# Fitting a nanobody to an anti-sigma factor antagonist

How can a binder cover oily side chains without stranding the polar groups beside them? That is the problem posed by a mostly helical site on the anti-sigma factor antagonist from Verrucomicrobiota, where leucine and phenylalanine lie among glutamines and charged residues.

Target sequence: MKIEHDGTNLRVSEIGELNAVNASQFRDEVRAAMPRTPTSIEIDLTDTKFVDSSGLGALFALYKAANHSRDGVTLRLLNPRPPIQQLFELTQLHQLYEIARR

Starting nanobody: QVQLQESGGGLVQAGGSLRLSCAASGSISSFNIMGWYRQAPGKEREFVAGILRNGRPRYADSVKGRFTISRDNAKNTVYLQMNSLKPEDTAVYYCAVLNISDPGGGSDLFNFNFYWGQGTQVTVSS

Backbone model:
């Protein structure tokens, strides 16, 4: 997992899986790296092969943390593979994060 | 457990209107997302509209400007007002609830529970 800042924009990449094994660590590391007043948080899922309910829980926890600090934070899930994008749409997570290609 | 009951489907002529309702009962969490999906014969279930508890809606492109989603938080009920109906809107419409709860104990892991209704048929004739 790689975490990069560009000012108040946070980008997280090189995520292989989000599951019961790593979801809590993913959440805690991203939360700790979050700027005080973030402008955007982008979770790059290019390398992500699998997401389960624990992974969804971690993404929700980040949504709550970002919105707790300030309104107007842009939240994006980048480049989900088709099965993972379908999971986000069927579970309504696409209501909390914008799904985008970059 | 959450139980979902859709109502308001039926047969309508093209250009007509229908209003769907879905009442959720049982253990509804303080954070939930309500929405509507539809499935036409031989097709995949697709997203139609969703709404956050604060009333923020989202729509599929195919229904924007024609459909309006709303919710009554006191009744745990979501509504879909469908105007300017087209034959391609013909499908079984499913209510959906995403229920997110904190199990406690400081774990910071949330429970995601997904519930689907039985569906209500909407048929739009030309």
């Amino acid at each position: 997992m790689k975490i990069e800042h560009d000012g108040t924009n946070l980008r997280v990449s090189e995520i292989g899986e989000l599951n019961a094994v790593n979801a809590s660590q993913f959440r805690d590391e991203v939360r700790a790296a979050m700027p005080r007043t973030p402008t955007s948080i982008e979770i790059d899922l290019t390398d992500t092969k699998f997401v389960d309910s624990s992974g969804l829980g971690a993404l929700f926890a980040l949504y709550k943390a970002a919105n707790h600090s300030r309104d107007g934070v842009t939240l994006r899930l980048l480049n989900p593979r088709p099965p993972i994008q379908q999971l986000f749409e069927l579970t309504q997570l696409h209501q909390l994060y914008e799904i985008a290609r970059r | 457990q959450v139980q979902l009951q859709e109502s308001g489907g039926g047969l309508v002529q093209a250009g007509g209107s229908l209003r769907l309702s879905c009442a959720a009962s049982g253990s509804i969490s303080s954070f939930n997302i309500m929405g509507w999906y539809r499935q036409a014969p031989g097709k995949e279930r697709e997203f139609v509209a969703g709404i956050l508890r604060n009333g923020r809606p989202r729509y599929a492109d195919s229904v924007k400007g024609r459909f309006t989603i709303s919710r009554d938080n006191a009744k745990n009920t979501v509504y879909l007002q469908m105007n300017s109906l087209k034959p391609e809107d013909t499908a079984v419409y499913y209510c959906a609830v995403l229920n997110i709860s904190d199990p406690g104990g400081g774990s910071d892991l949330f429970n995601f529970n997904f519930y689907w209704g039985q569906g209500t048929q909407v048929t739009v004739s030309s």

All structures and binding outcomes here are computed rather than measured. Numbering runs sequentially along each chain, not by an antibody scheme. Each variant is built on and compared with the reference, the best design so far, initially the starting nanobody.

## F31I and I33V

Q: Do F31I and I33V improve or worsen binding?

A: They are predicted to worsen it. In the reference's CDR1, Phe31 rests against target Phe60, Tyr63 and Leu96, while Ile33 meets target Gln92, Gln95 and Leu96. Smaller side chains may cover this patch less well, but the variant has no reliable pose to inspect.

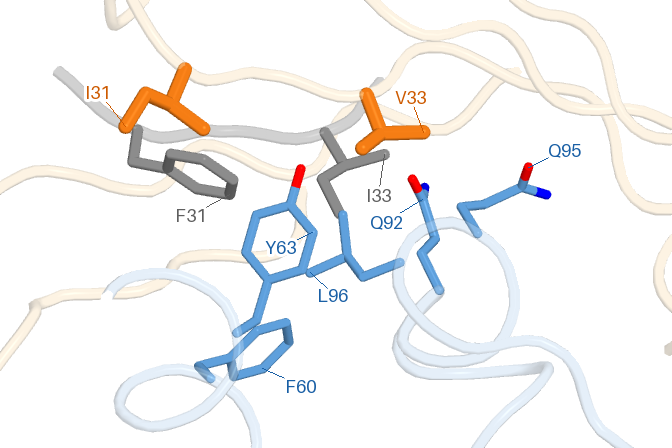
F31I and I33V, with old side chains gray, new ones orange, and target Phe60, Tyr63, Gln92, Gln95 and Leu96 blue. Each close-up shows one of several predicted models, with close polar atoms joined by dashes; only those that persist from model to model count as bonds in the text.

## G50Q and F110D

Q: What would you expect from G50Q with F110D?

A: Expect weaker binding, likely. Binder Gly50 in CDR2 only grazes the target, whereas Phe110 in CDR3 lies against target Phe60, Ala61 and Lys64. The variant's placement is uncertain, though aspartate would plausibly be a poor substitute for that ring.

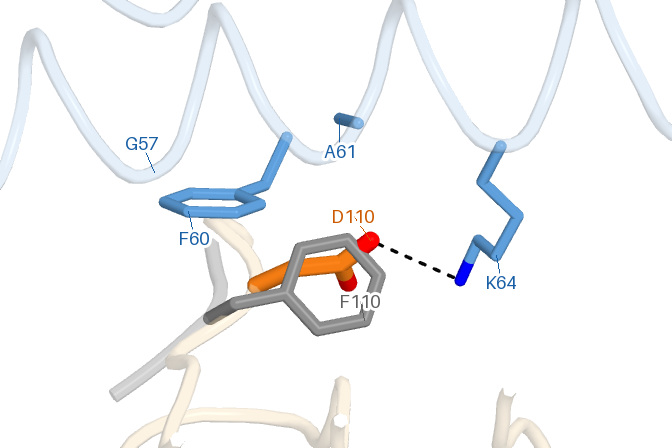
F110D beside target Gly57, Phe60, Ala61 and Lys64.

## G50L and I51N

Q: Do G50L and I51N make the binder stick better?

A: No, predicted binding is worse. Both original CDR2 residues brush target Gln95. Leucine adds bulk and asparagine replaces a hydrophobic side chain, but without a dependable pose, the contacts leave the loss unexplained.

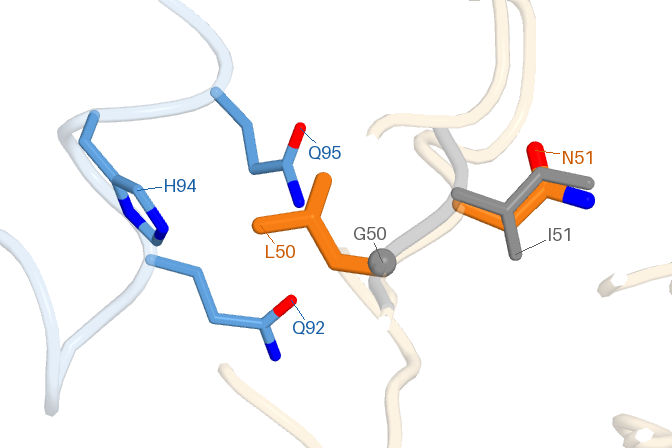
G50L and I51N laid onto the reference pose, near target Gln92, His94 and Gln95.

## I33T and M34E

Q: What is the expected affinity change for I33T with M34E?

A: A decrease. Binder Ile33 packs against target Gln92, Gln95 and Leu96, while its CDR1 neighbor Met34 scarcely reaches Gln92. No convincing complex emerges. Added polarity could weaken the packing or unsettle the nanobody itself.

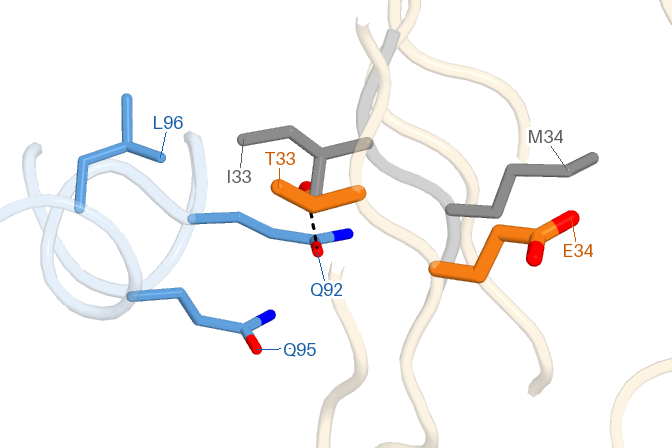
I33T and M34E beside target Gln92, Gln95 and Leu96.

## R56S and I100Y

Q: Where does the variant with R56S and I100Y stand?

A: Behind the reference in predicted binding. Arg56 in CDR2 hydrogen-bonds to the backbone of target Gln95, and Ile100 in CDR3 touches target Phe60. Serine may be too short or tyrosine too bulky, although the new arrangement is unresolved.

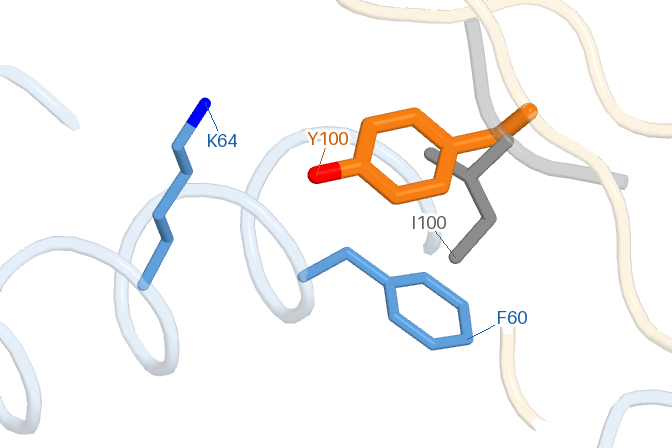
I100Y beside target Phe60 and Lys64.

## I33V and R58L

Q: Are I33V and R58L likely to reinforce the interaction?

A: No, they are predicted to undermine it. Framework Arg58 lies along target His94 and Gln95 and hydrogen-bonds to the His94 backbone. Leucine cannot make that bond, but the variant has no trustworthy pose, and trimming binder Ile33 could equally be responsible.

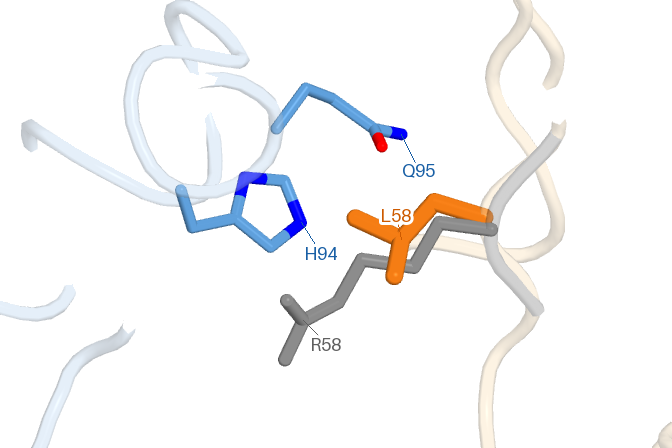
R58L laid onto the reference pose, near target His94 and Gln95.

## I33V and L52W

Q: Does pairing I33V with L52W help or hurt binding?

A: It hurts, according to the prediction. Binder Ile33 and Leu52 both contact target Leu96, from CDR1 and CDR2 respectively. Shrinking one while enlarging the other may spoil their shared fit, though the variant cannot be placed with confidence.

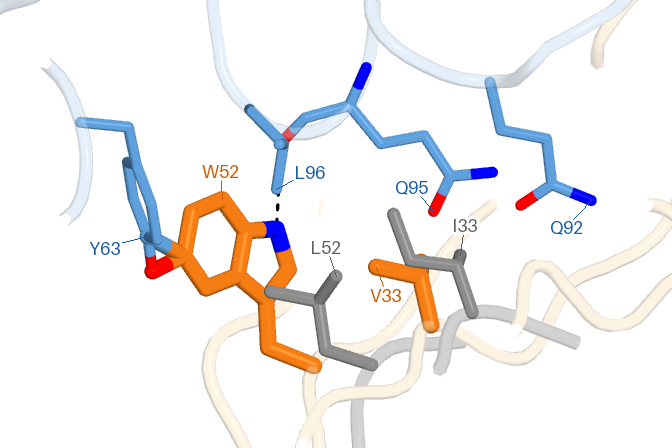
I33V and L52W beside target Tyr63, Gln92, Gln95 and Leu96.

## L98I and F112M

Q: What should happen with L98I and F112M in CDR3?

A: Expect roughly unchanged binding. Binder Ile98 packs against target Thr91 and Gln92, which leucine only skims. Binder Met112 keeps the ring's contacts with target Leu56 and Phe60, exchanging Gly57 for Thr91.

Elsewhere, binder Tyr37 gains a hydrogen bond to target Gln92 while binder Ile33 loses its own. Such trades may cancel out, and the starting design remains the reference.

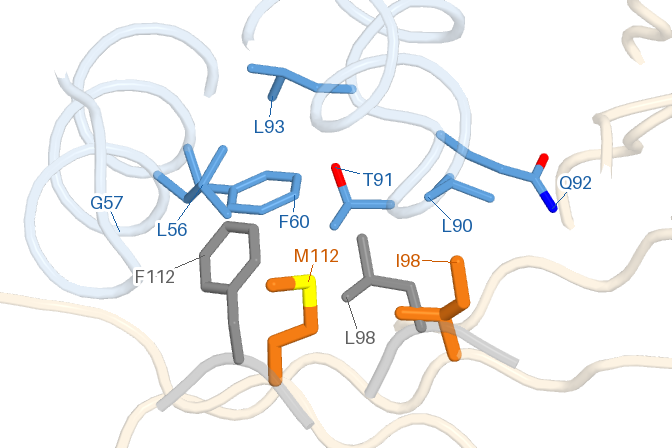
L98I and F112M beside target Leu56, Gly57, Phe60, Thr91 and Gln92.

## F31L and L52F

Q: Do F31L and L52F give a tighter hold?

A: No, modelled binding is weaker. Binder Phe31 and Leu52 both touch target Leu96, and Phe31 also reaches target Phe60 and Tyr63. Swapping them preserves overall composition, suggesting that the ring's location matters, but no clear pose confirms this.

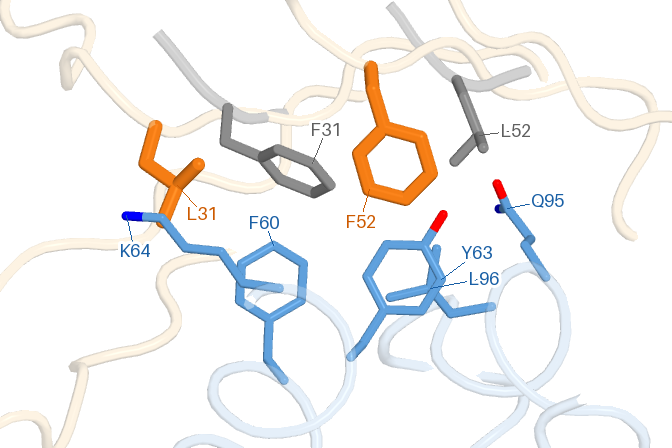
F31L and L52F beside target Phe60, Tyr63, Gln95 and Leu96.

## I33L and S107P

Q: What affinity change is expected from I33L with S107P?

A: An increase, and both replacements enter the reference. Binder Leu33 keeps the backbone hydrogen bond to target Gln92 and the packing against Gln92 and Leu96, but leaves Gln95. That target glutamine now bonds to the backbones of binder Met34 and Ile51. Binder Glu44 also gains a hydrogen bond to target Gln86, while binder Leu52 loses contact with Leu96.

Leucine branches farther from the backbone than isoleucine, perhaps giving Gln95 room. Pro107, like the serine before it, hardly touches target Arg27, yet it could contribute by stiffening CDR3.

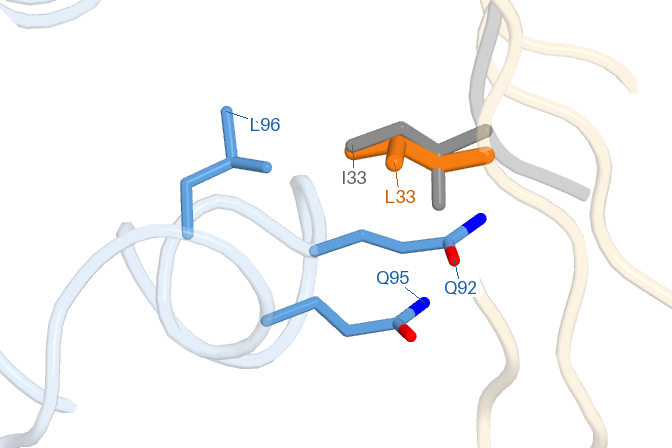
I33L beside target Gln92, Gln95 and Leu96.

## L33F and D108L

Q: Where do L33F and D108L leave the binder?

A: Far behind the reference in predicted binding. Binder Phe33 meets target Gln95 instead of Gln92 and Leu96. In CDR3, Leu108 keeps aspartate's contact with target Arg27 and adds Ala23, Ser24, Gly57 and Ala58. However, the pose shifts, and binder Phe31 loses target Phe60, Tyr63 and Leu96. The new packing apparently fails to repay those losses.

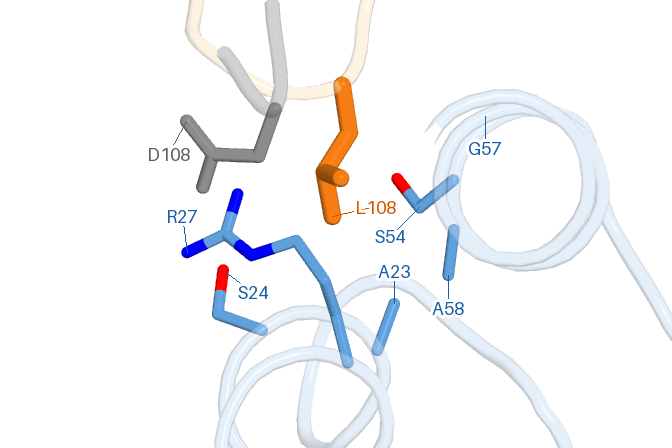
D108L beside target Ala23, Ser24, Arg27, Gly57 and Ala58.

## L33M and I51Y

Q: Is the interaction reinforced by L33M and I51Y?

A: No, it is predicted to be severely undermined. In the reference, the backbones of binder Leu33 and Ile51 bond to target Gln92 and Gln95 respectively. Different side-chain shapes might displace those backbones, although the variant's geometry remains uncertain.

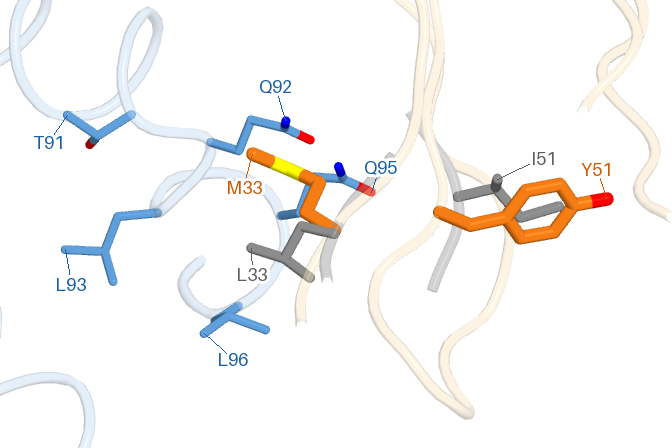
L33M and I51Y laid onto the reference pose, near target Gln92, Gln95 and Leu96.

## R58K and F110Y

Q: Do R58K and F110Y improve or worsen binding?

A: They improve predicted binding, and both are carried forward. Binder Lys58 still lies against target His94 and Gln95, without arginine's hydrogen bond. Binder Tyr110 retains target Phe60 and Ala61 but loses Lys64. The replacements preserve a positive charge and an aromatic ring, yet these contacts do not explain the gain.

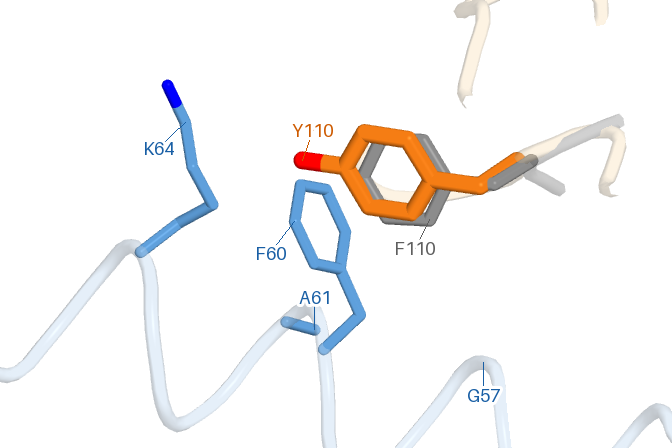
F110Y beside target Gly57, Phe60, Ala61 and Lys64.

## F112V and F114N

Q: What would you expect from F112V with F114N?

A: Expect stronger binding, probably, and this variant becomes the reference. Binder Val112 keeps target Leu56 while giving up Gly57 and Phe60. Binder Asn114 trades packing against target Thr91 for a hydrogen bond to the Leu90 backbone.

The backbones of binder Gly35 and Asp108 gain bonds to target Gln92 and Arg27 respectively, and binder Leu98 settles against Thr91. Removing the bulky rings may let CDR3 seat more closely, though neither replacement is tested alone.

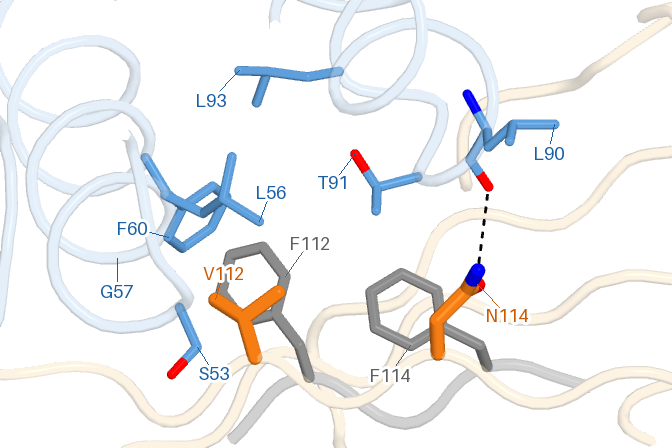
F112V and F114N beside target Leu56, Gly57, Phe60, Leu90 and Thr91.

## F31H and Y110D

Q: Do F31H and Y110D make the binder stick better?

A: No, computed binding is far worse. Binder Phe31 and Tyr110 both lean on target Phe60. A more polar ring and a carboxylate probably suit that nonpolar surface poorly, but there is no credible pose to check.

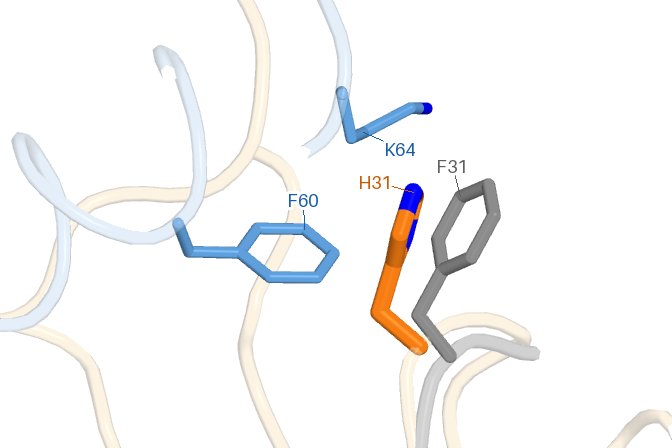
F31H laid onto the reference pose, near target Phe60 and Lys64.

## G106D and N111E

Q: What is the expected affinity change for G106D with N111E?

A: A large decrease. Neither CDR3 position makes lasting target contact, before or after. Even so, hydrogen bonds disappear between binder Gly35 and target Gln92, and between binder Arg56 and target Gln95. Added negative charge or the loss of glycine's flexibility may act indirectly by reshaping the loop.

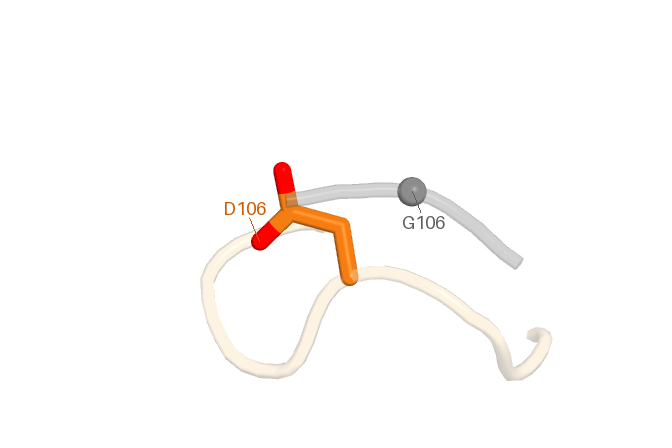
G106D with the old binder laid onto the new pose and no target residue near enough to draw.

## L52N and L109G

Q: Where does the variant with L52N and L109G stand?

A: Far behind the reference, by prediction. Binder Leu52 now contacts target Gln95 and Leu96, while Leu109 in CDR3 meets target Ser24. Both replacements remove hydrophobic surface, and glycine may loosen the loop, which could explain why no well-defined complex appears.

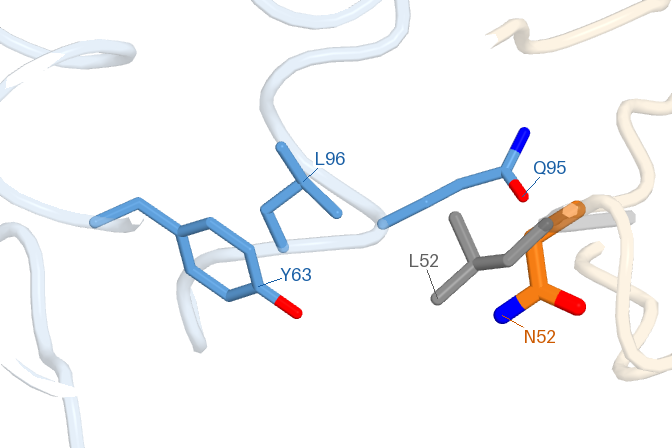
L52N beside target Tyr63, Gln95 and Leu96.

## L33F and I51L

Q: Are L33F and I51L likely to strengthen the interaction?

A: No, they are predicted to weaken it greatly. Binder Leu33 and Ile51 supply backbone bonds to target Gln92 and Gln95. This variant has no assured placement, but both variants containing Phe33 fare badly, suggesting that a ring crowds this region.

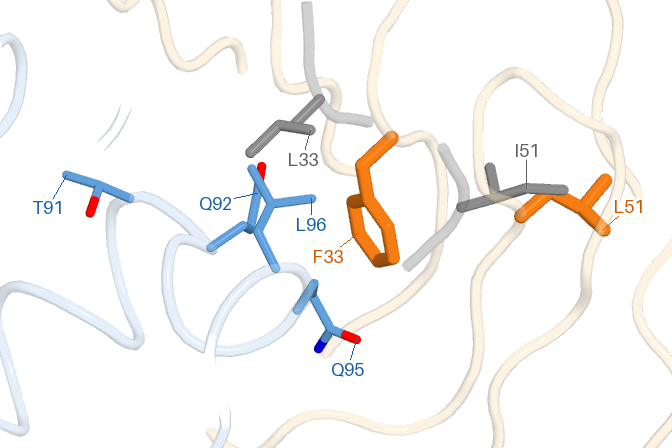
L33F and I51L beside target Thr91, Gln92, Gln95 and Leu96.

## G35N and D108W

Q: Do G35N and D108W improve or worsen binding?

A: They sharply worsen predicted binding. Gly35 in CDR1 bonds through its backbone to target Gln92. Binder Asp108 makes a backbone bond to target Arg27 and a salt bridge with Arg31. Tryptophan cannot keep that bridge, and asparagine may crowd Gln92, though the resulting pose is unreliable.

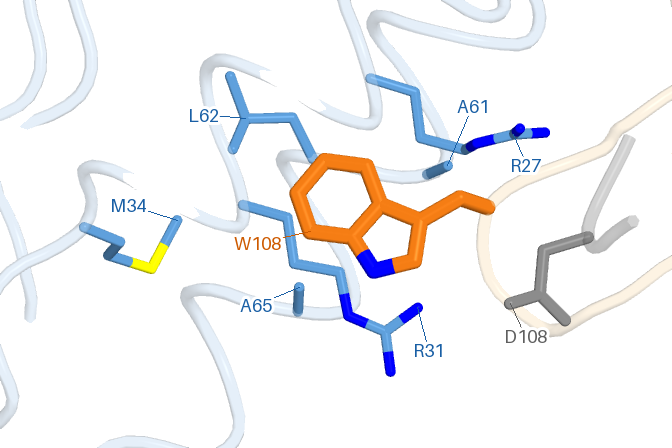
D108W beside target Arg27, Arg31, Met34, Ala61, Leu62 and Ala65.

## The resulting design

The best design carries I33L, R58K, S107P, F110Y, F112V and F114N. Its predicted binding is far better than the starting nanobody's, and its interface is modelled with confidence.

Final sequence: QVQLQESGGGLVQAGGSLRLSCAASGSISSFNLMGWYRQAPGKEREFVAGILRNGRPKYADSVKGRFTISRDNAKNTVYLQMNSLKPEDTAVYYCAVLNISDPGGGPDLYNVNNYWGQGTQVTVSS

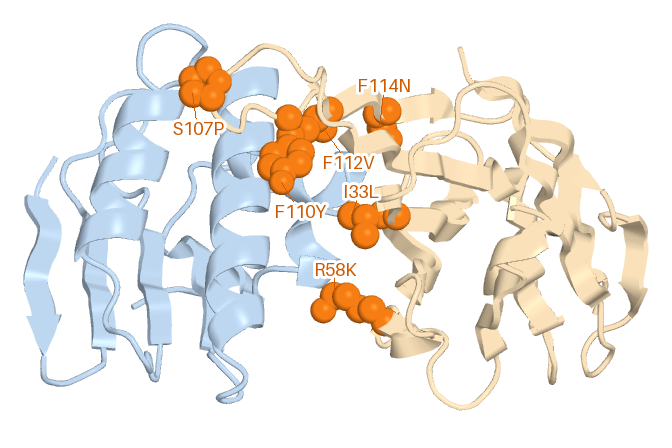
The final complex, with the target pale blue, the binder pale orange and side chains that differ from the start as orange spheres.

## What this target wants

The predictions favor hydrophobic cover for target Phe60, supplied by binder Ile100 and the rings of Phe31 and Tyr110. Against target Leu96, they favor leucines at binder positions 33 and 52. Bigger is not always better, since binder Val112 suffices against target Leu56 when paired with Asn114, which bonds to the target backbone.

They also favor access to the binder's backbone: positions 33, 35 and 96 for target Gln92, and position 51 for target Gln95. Around these, binder Tyr37 and Arg56 bond to the target backbone, Lys58 lies along target His94 and Gln95, and Asp108 pairs with target Arg31.

Because every replacement comes with a partner, individual warnings are tentative. The predictions disfavor variants that replace binder Phe31 or Asp108, put rings at 33 or 52, enlarge Gly35 or Gly50, or add acidic side chains at 106, 110 or 111.